# Reading an interface: a minibinder for 3-oxoacyl-[acyl-carrier protein] reductase

Our starting design is a 68-residue minibinder against a 3-oxoacyl-[acyl-carrier protein] reductase from Actinomycetes. All structures and binding effects discussed here are computational predictions, with no measurement behind them.

Target sequence: MVNNAGIFPAGPTADTLESDFDATFNTNVKVPYFLVAELAPLMVAHGGGSIINVTTMVAEFCMAGMALYGASKAALVLLTKSWAAEFGAQGVRVNAVSPGPTQTEGTAVFGDEAIAQLVSTVPAGRSAQPEEIADAIVYLATERSSFVQGAILPVDGGRIAV

Starting design: SDDDDDAPKTVTLRPDGSLTVEDDDDDDDLLDNTLTINTDKETVLTPEALERLKELVREGPSHIIITN

Predicted structure:
């Protein structure tokens, strides 16, 4: 099994180790859940703010071999919306960015053909720079998005639209 | 700088339950009043780590980014 954040860990469901299942749900669902449970009330007490979660495009469409990862991030998508409903009237906005393929040190080692296959279905024809993901996060954090609540913002070069 | 509470910070939750805190005041891509909480595959959210995070949030960030 591939355990690299810059590569989609993929595999048949039948090959899933319980330890990988538990680690994936711990990291992607349980830890964010209890961070919000403990920190959002403090943000409310301080006069509000914003929480931005990071999901993924495969939380919103399926790919064979991505069941575990996709399901864990789909849970975070619904939690983002639930938290927006719970905290929104108290001045805390909760949103997420949903990145597509992103150029990182982990993906740079894969050579040109692998990257071309990865982005071949992306309308923009390329992977994102990390700064392009960060810019979307800044938008969701600032007052420019003051009426944006529970949104899952795709930053994927158009991949989810096609 | 360290005497400016507005500077963005990144906290990394480590597998042993400890925290690493970094001030990111020289990165012009990061928004002031922002706390980024970076989690990893084997992150453990201990009561001690959680209490430290609560102290950081009481110090004033308006924006929390949860990434993994």
């Amino acid at each position: 099994m591939v355990n690299n954040a810059g590569i989609f860990p993929a595999g048949p469901t039948a090959d899933t180790l319980e330890s990988d299942f538990d680690a994936t749900f711990n990291t992607n669902v349980k830890v964010p859940y209890f961070l919000v449970a403990e920190l959002a009330p403090l943000m409310v007490a301080h006069g509000g703010g914003s929480i931005i979660n990071v999901t993924t495009m495969v939380a919103e469409f399926c790919m064979a071999g991505m069941a575990l990862y996709g399901a864990s991030k789909a849970a975070l998508v619904l939690l983002t919306k639930s938290w927006a409903a719970e905290f929104g009237a108290q001045g805390v906005r909760v949103n997420a960015v949903s990145p597509g393929p992103t150029q990182t040190e982990g993906t740079a080692v894969f050579g040109d053909e692998a990257i071309a296959q990865l982005v071949s279905t992306v309308p923009a024809g390329r992977s994102a720079q990390p700064e392009e993901i960060a810019d979307a996060i800044v938008y969701l954090a600032t007052e420019r998005s003051s009426f944006v609540q529970g949104a899952i913002l795709p930053v994927d070069g158009g991949r989810i639209a096609v | 700088s360290d005497d400016d509470d507005d500077a963005p910070k990144t906290v990394t939750l480590r597998p042993d339950g400890s925290l690493t805190v970094e001030d990111d005041d020289d990165d012009d891509d990061l928004l002031d009043n922002t706390l980024t909480i970076n989690t990893d595959k084997e992150t453990v959210l201990t009561p001690e780590a959680l209490e430290r995070l609560k102290e950081l949030v009481r110090e004033g960030p308006s924006h929390i980014i949860i990434t993994n």

The binder's last strand pairs with a target strand, forming backbone hydrogen bonds from Ser62, Ile64 and Ile66 to target Ser50, Ile52 and Val54. Alongside, binder Ile37, Thr39, Leu45 and Val57 cover a helical stretch of the target that presents Val31, Phe34, Leu35, Leu39 and Leu42. Binder Lys54 forms a salt bridge with target Glu38.

Each step modifies the working design, meaning the best one so far, and is judged against it.

## 1. D40E

Benchmarked against the starting design, the D40E variant ranks higher for predicted binding. Binder Asp40, in a loop, makes a backbone hydrogen bond to target Thr27. Glutamate keeps the charge and adds a methylene, but only grazes Thr27, while binder Glu42 gains contact with target Ala23. The benefit may come from the loop settling differently, since position 40 itself loses contact. D40E enters the working design.

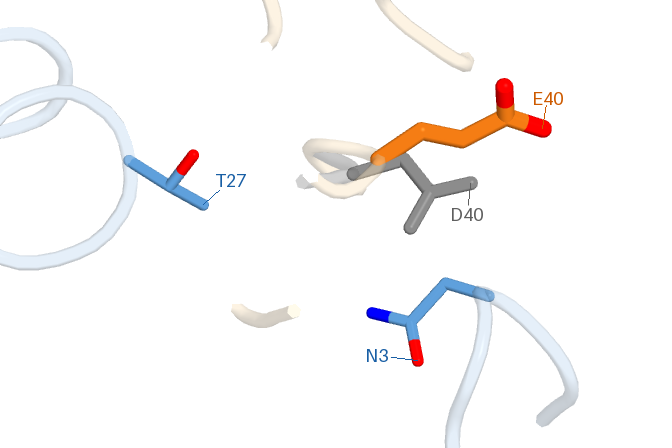
D40E near target Asn3 and Thr27, with the old side chain in gray, the new one in orange and target residues in blue. Throughout, dashed lines are the polar contacts of just the one model drawn; some don't hold up in repeat predictions, and the text doesn't count them.

## 2. D29Y

Predicted binding after D29Y is on par with that of the working design. Binder loop residue Asp29 lies just within reach of target Glu131 and Val138. Tyrosine removes a negative charge near that glutamate and rests against it, but this apparently adds little. Asp29 stays.

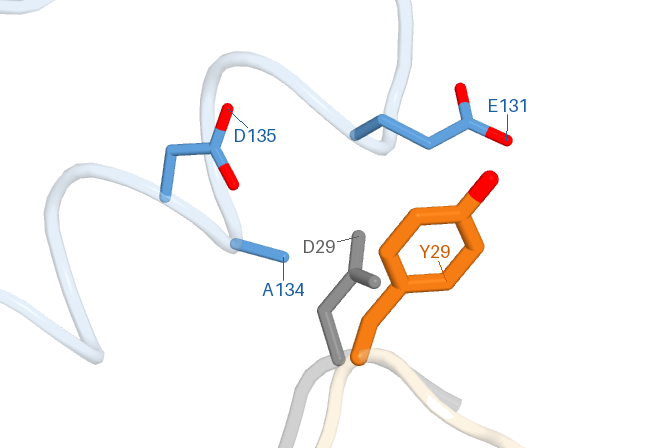
D29Y with target Glu131, Ala134 and Asp135.

## 3. L13I+L45F

If L13I+L45F is introduced, the predicted verdict is a large impairment. Binder Leu13, in the first strand, presses against target Leu35, which isoleucine hardly reaches. In a binder loop, Leu45 contacts target Val31 and Leu35, whereas phenylalanine contacts Phe34 and Leu35.

Both substitutions remain hydrophobic, so shape probably matters on this patch. We cannot apportion the loss between them, and both are discarded.

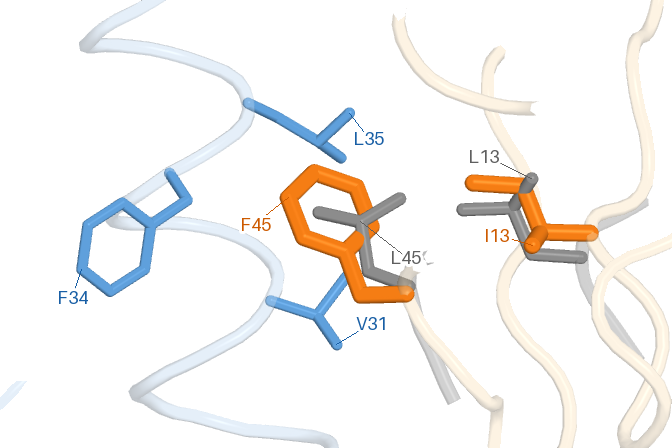
L13I+L45F with target Val31, Phe34 and Leu35.

## 4. H63N

Per the model, H63N probably boosts affinity for the target. Binder His63, in the pairing strand, hydrogen-bonds to target Ser50 and the backbone of Ala141, and also leans on Ala141. Asparagine retains only the nonpolar contact.

The contacts do not explain the gain. A smaller side chain may fit more easily, and a hydrogen bond is worth little if it merely replaces one with water. H63N is carried forward.

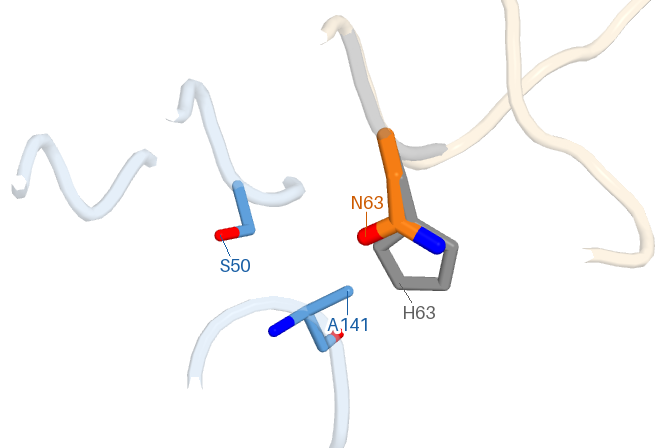
H63N beside target Ser50 and Ala141.

## 5. L53G

As a variant of the working design, L53G is predicted to be a far weaker binder. Leu53, in the binder's helix, only brushes target Leu35 and Leu39, and glycine remains marginally near Leu39.

The effects spread further. Binder Leu13, Thr39 and Asn68 lose their packing with target Leu35, Val31 and Thr27, respectively. Binder Thr43 gains a backbone hydrogen bond to Thr27, and Lys54 gains packing with target Glu38. Glycine leaves a gap and is a poor helix former, so Leu53 plausibly supports the fold that positions other residues. We keep the leucine.

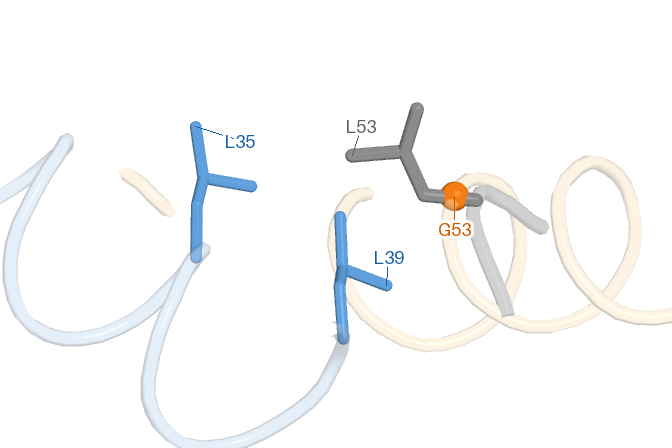
L53G with target Leu35 and Leu39.

## 6. T39I+L50V

Compared with the working design, T39I+L50V ranks higher for predicted binding. Thr39, in the binder's third strand, contacts target Val31. Isoleucine keeps the strand-friendly β-branching, trades the hydroxyl for hydrocarbon, and extends the contact to Thr27, Pro32 and Leu35. In the binder's helix, Val50 meets target Glu38 as Leu50 does, and Lys54 adds packing there.

Fuller coverage of the nonpolar patch is an attractive explanation, but neither substitution is tested alone. Both join the working design.

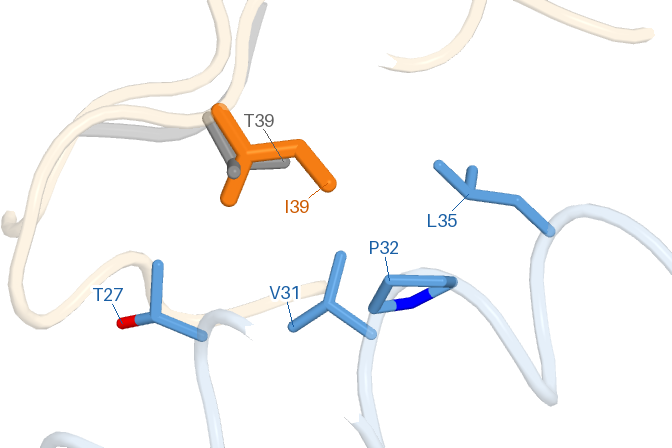
T39I with target Thr27, Val31, Pro32 and Leu35.

## 7. S62R

Binding after S62R is computed to be about equal to that of the working design. Binder position 62 keeps its backbone pairing with target Ser50, and arginine adds a hydrogen bond to the backbone of target His46. The main chain seems to do the useful work here, while the new bond may only repay the cost of ordering a flexible side chain. Ser62 remains.

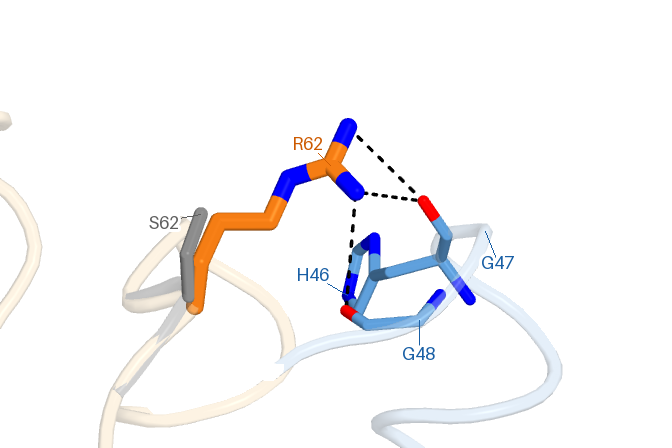
S62R near target His46, Gly47 and Gly48.

## 8. L45I

With L45I, the model's verdict is impaired binding. Binder Leu45 spans target Val31 and Leu35, but isoleucine contacts only Val31. The two side chains are isomers, which points to geometry: branching closer to the backbone appears to cost the reach to Leu35. As in step 3, a variant that replaces Leu45 fares worse, and leucine is retained.

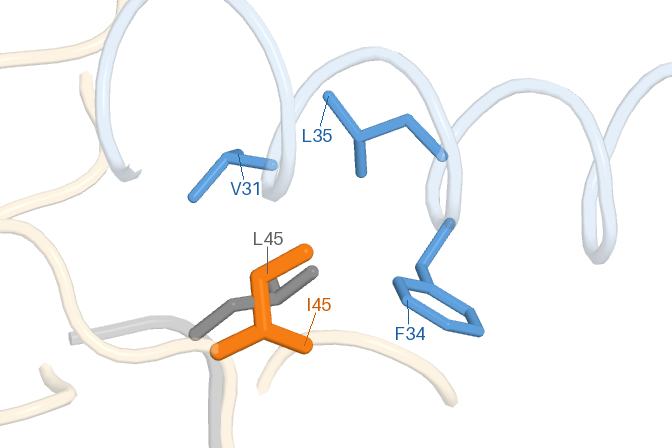
L45I with target Val31, Phe34 and Leu35.

## 9. E42N

According to the model, E42N probably leaves affinity unaltered. Binder loop residue Glu42 rests on target Ala23 and makes a backbone hydrogen bond to Thr27. The shorter, neutral asparagine keeps that bond but loses Ala23, suggesting that neither the charge nor this small contact counts for much. Glu42 stays.

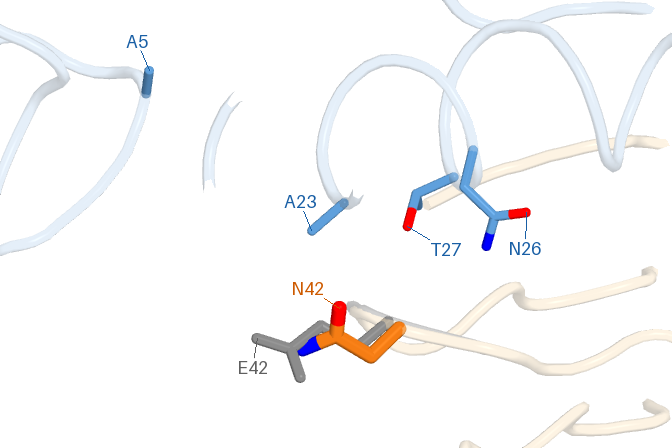
E42N with target Ala5, Ala23, Asn26 and Thr27.

## 10. L31P

The L31P variant is predicted to be a stronger binder than the working design. Binder Leu31 lies against target Val138 and Thr142. Proline shifts to Ala141 and Thr142, and neighboring binder Leu30 takes over Val138. Proline restricts the backbone, so it may hold this loop in a shape that lets both residues meet the target. L31P is adopted.

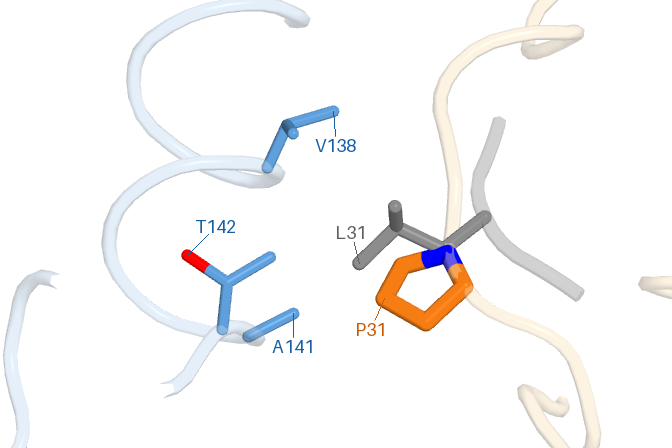
L31P against target Val138, Ala141 and Thr142.

## 11. G60A

Set against the working design, G60A ranks lower for predicted binding. Gly60, in the loop before the binder's pairing strand, forms a main-chain hydrogen bond with the backbone of target His46. Alanine has no consistent target contact, and binder Leu30 also loses target Val138. Glycine allows backbone angles that are costly for other residues, and this loop may need them. Gly60 is kept.

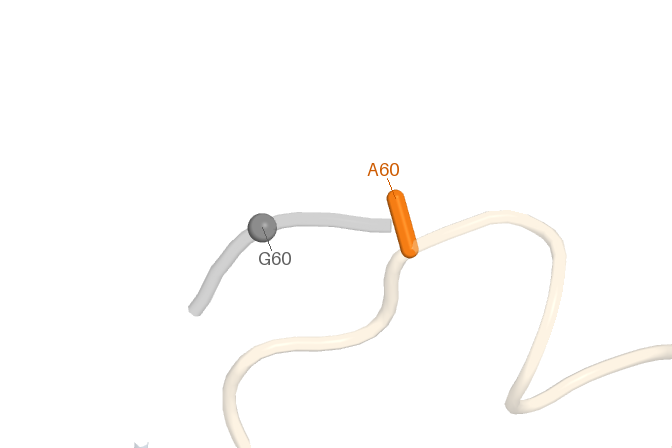
G60A, with the old binder laid onto the new pose and no target residue close enough to draw.

## 12. I37V+V57A

Predicted binding after I37V+V57A is worse than that of the working design. In the binder's third strand, Val37 preserves the contact Ile37 makes with target Leu35. Binder loop residue Val57 meets target Leu42, but alanine makes no lasting contact. That loss is the visible suspect, although both substitutions remove hydrophobic bulk and either could contribute. Neither is retained.

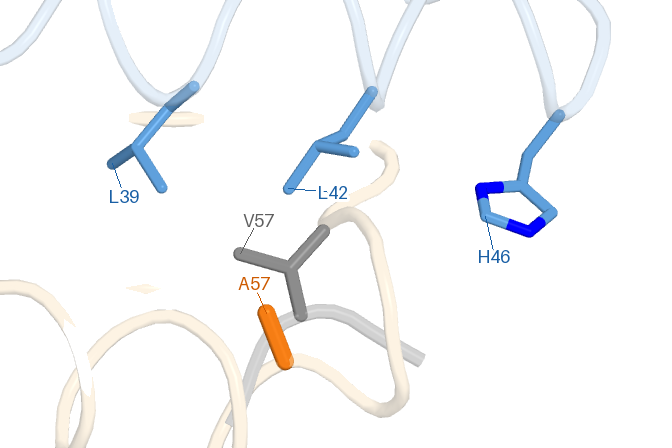
V57A with target Leu39, Leu42 and His46.

## 13. I39Y+E59D

If I39Y+E59D is introduced, essentially no change in binding is predicted. At binder position 39, tyrosine keeps target Thr27, Val31 and Pro32, gives up Leu35, and adds a hydrogen bond to the Thr27 backbone. Shortening binder loop residue Glu59 to aspartate weakens its contact with target His46, and binder Asn68 loses its packing with Thr27. Gains and losses may cancel, or all may be small. The working design stands.

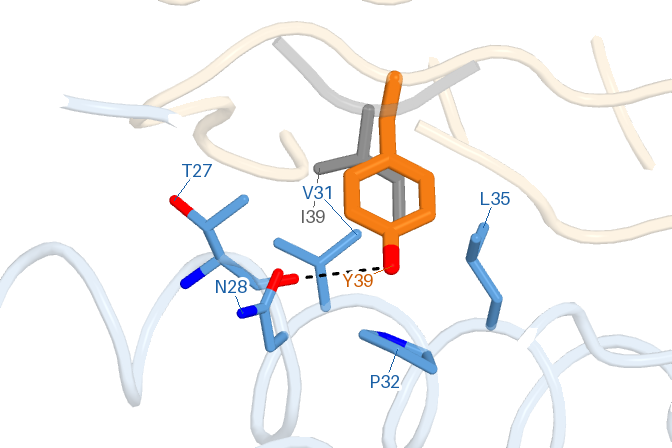
I39Y with target Thr27, Asn28, Val31, Pro32 and Leu35.

## 14. T43H

Per the model, T43H probably makes little difference to affinity. Binder loop residue Thr43 makes a backbone hydrogen bond to target Asn26. Histidine preserves it and adds contact with target Val31, though a polar ring may gain little from that nonpolar surface. Thr43 remains.

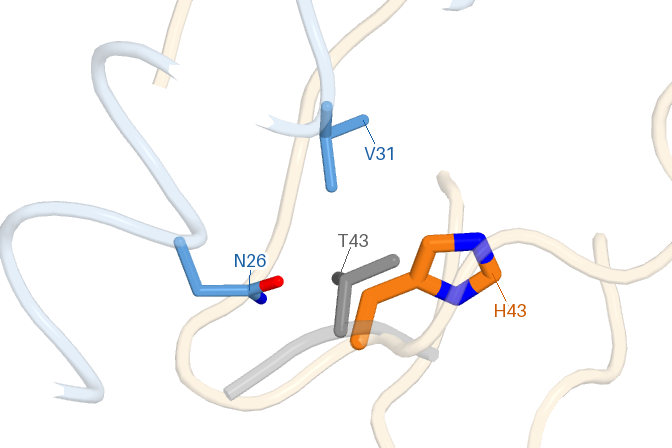
T43H with target Asn26 and Val31.

## 15. E42W

As a variant of the working design, E42W is expected to bind about equally well. Tryptophan spreads across target Ser19, Asp22 and Ala23, but the backbone hydrogen bond from binder position 42 to Thr27 disappears. Binder Lys41 and Thr43 gain contact with target Ala23 and Val31, respectively.

Glutamate, asparagine and tryptophan thus perform similarly, suggesting that this largely polar part of the target is indifferent to the side chain. We keep Glu42.

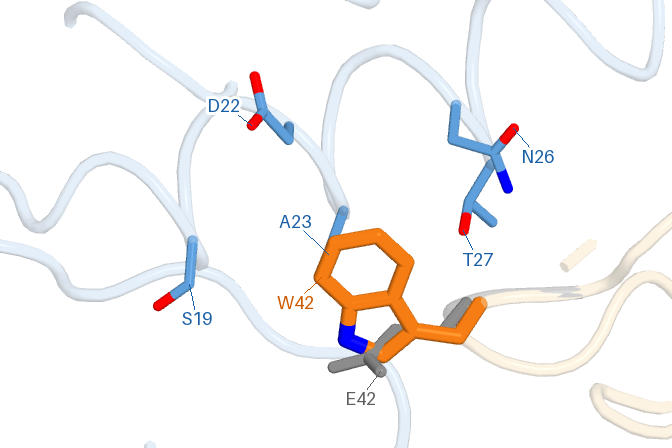
E42W with target Ser19, Asp22, Ala23, Asn26 and Thr27.

## 16. P61I

Benchmarked against the working design, P61I ranks about equally for predicted binding. Binder loop residue Pro61 skims target His46, Gly47 and Gly48. Isoleucine instead skims Met43, and binder Leu53 gains contact with target Leu39. Neither side chain at position 61 engages the target closely, which may explain the tolerance. Pro61 stays.

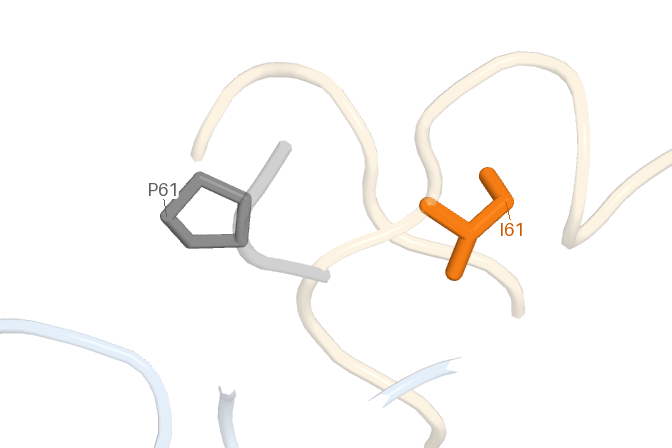
P61I, with the old binder laid onto the new pose and no target residue near enough to show.

## The best design

The best design overall comes from step 10 and carries L31P+T39I+D40E+L50V+H63N. Its predicted binding is far better than that of the starting design, and its interface is modelled with confidence.

Final design: SDDDDDAPKTVTLRPDGSLTVEDDDDDDDLPDNTLTINIEKETVLTPEAVERLKELVREGPSNIIITN

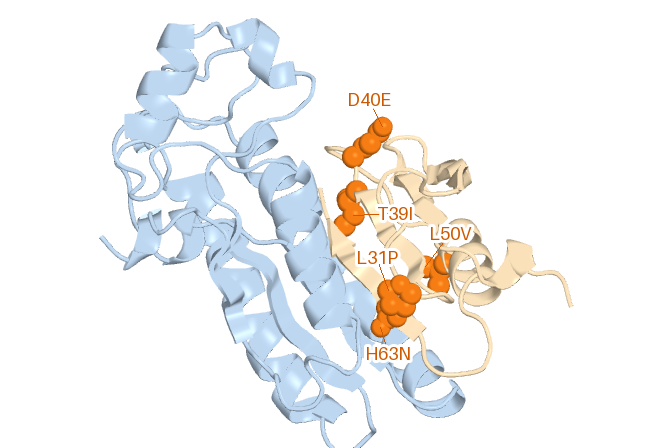
The whole final complex, with the target in pale blue, the binder in pale orange and side chains that differ from the start as orange spheres.

## What this target wants from a binder

The predicted interface rests on a paired strand beside a hydrophobic patch. Binder positions 62, 64 and 66 supply backbone hydrogen bonds along target Gly48 to Val54, with Ile64, Ile65 and Ile66 adding nonpolar contact. Binder Asn68 hydrogen-bonds to target Asn28 and Lys73, and Lys54 pairs with target Glu38, although these side chains go untested.

Over target Val31, Pro32, Leu35 and Leu42, the predictions favor well-fitted aliphatic side chains. The clearest case is leucine at binder position 45. The evidence for Leu13, Ile37, Ile39, Val50 and Val57 comes from paired substitutions and is less direct. The predictions also favor Leu53 in the helix, Gly60 and Pro31 in the loops, asparagine over histidine at 63, and glutamate over aspartate at 40.

They argue against putting glycine at binder position 53, alanine at 60 or isoleucine at 45, and against trimming positions 37 and 57 together. The substitutions tried at 29, 42, 43, 61 and 62 bring no predicted benefit, even where they add contacts. For this target, the predictions favor a close hydrophobic fit and a backbone that can hold it in place.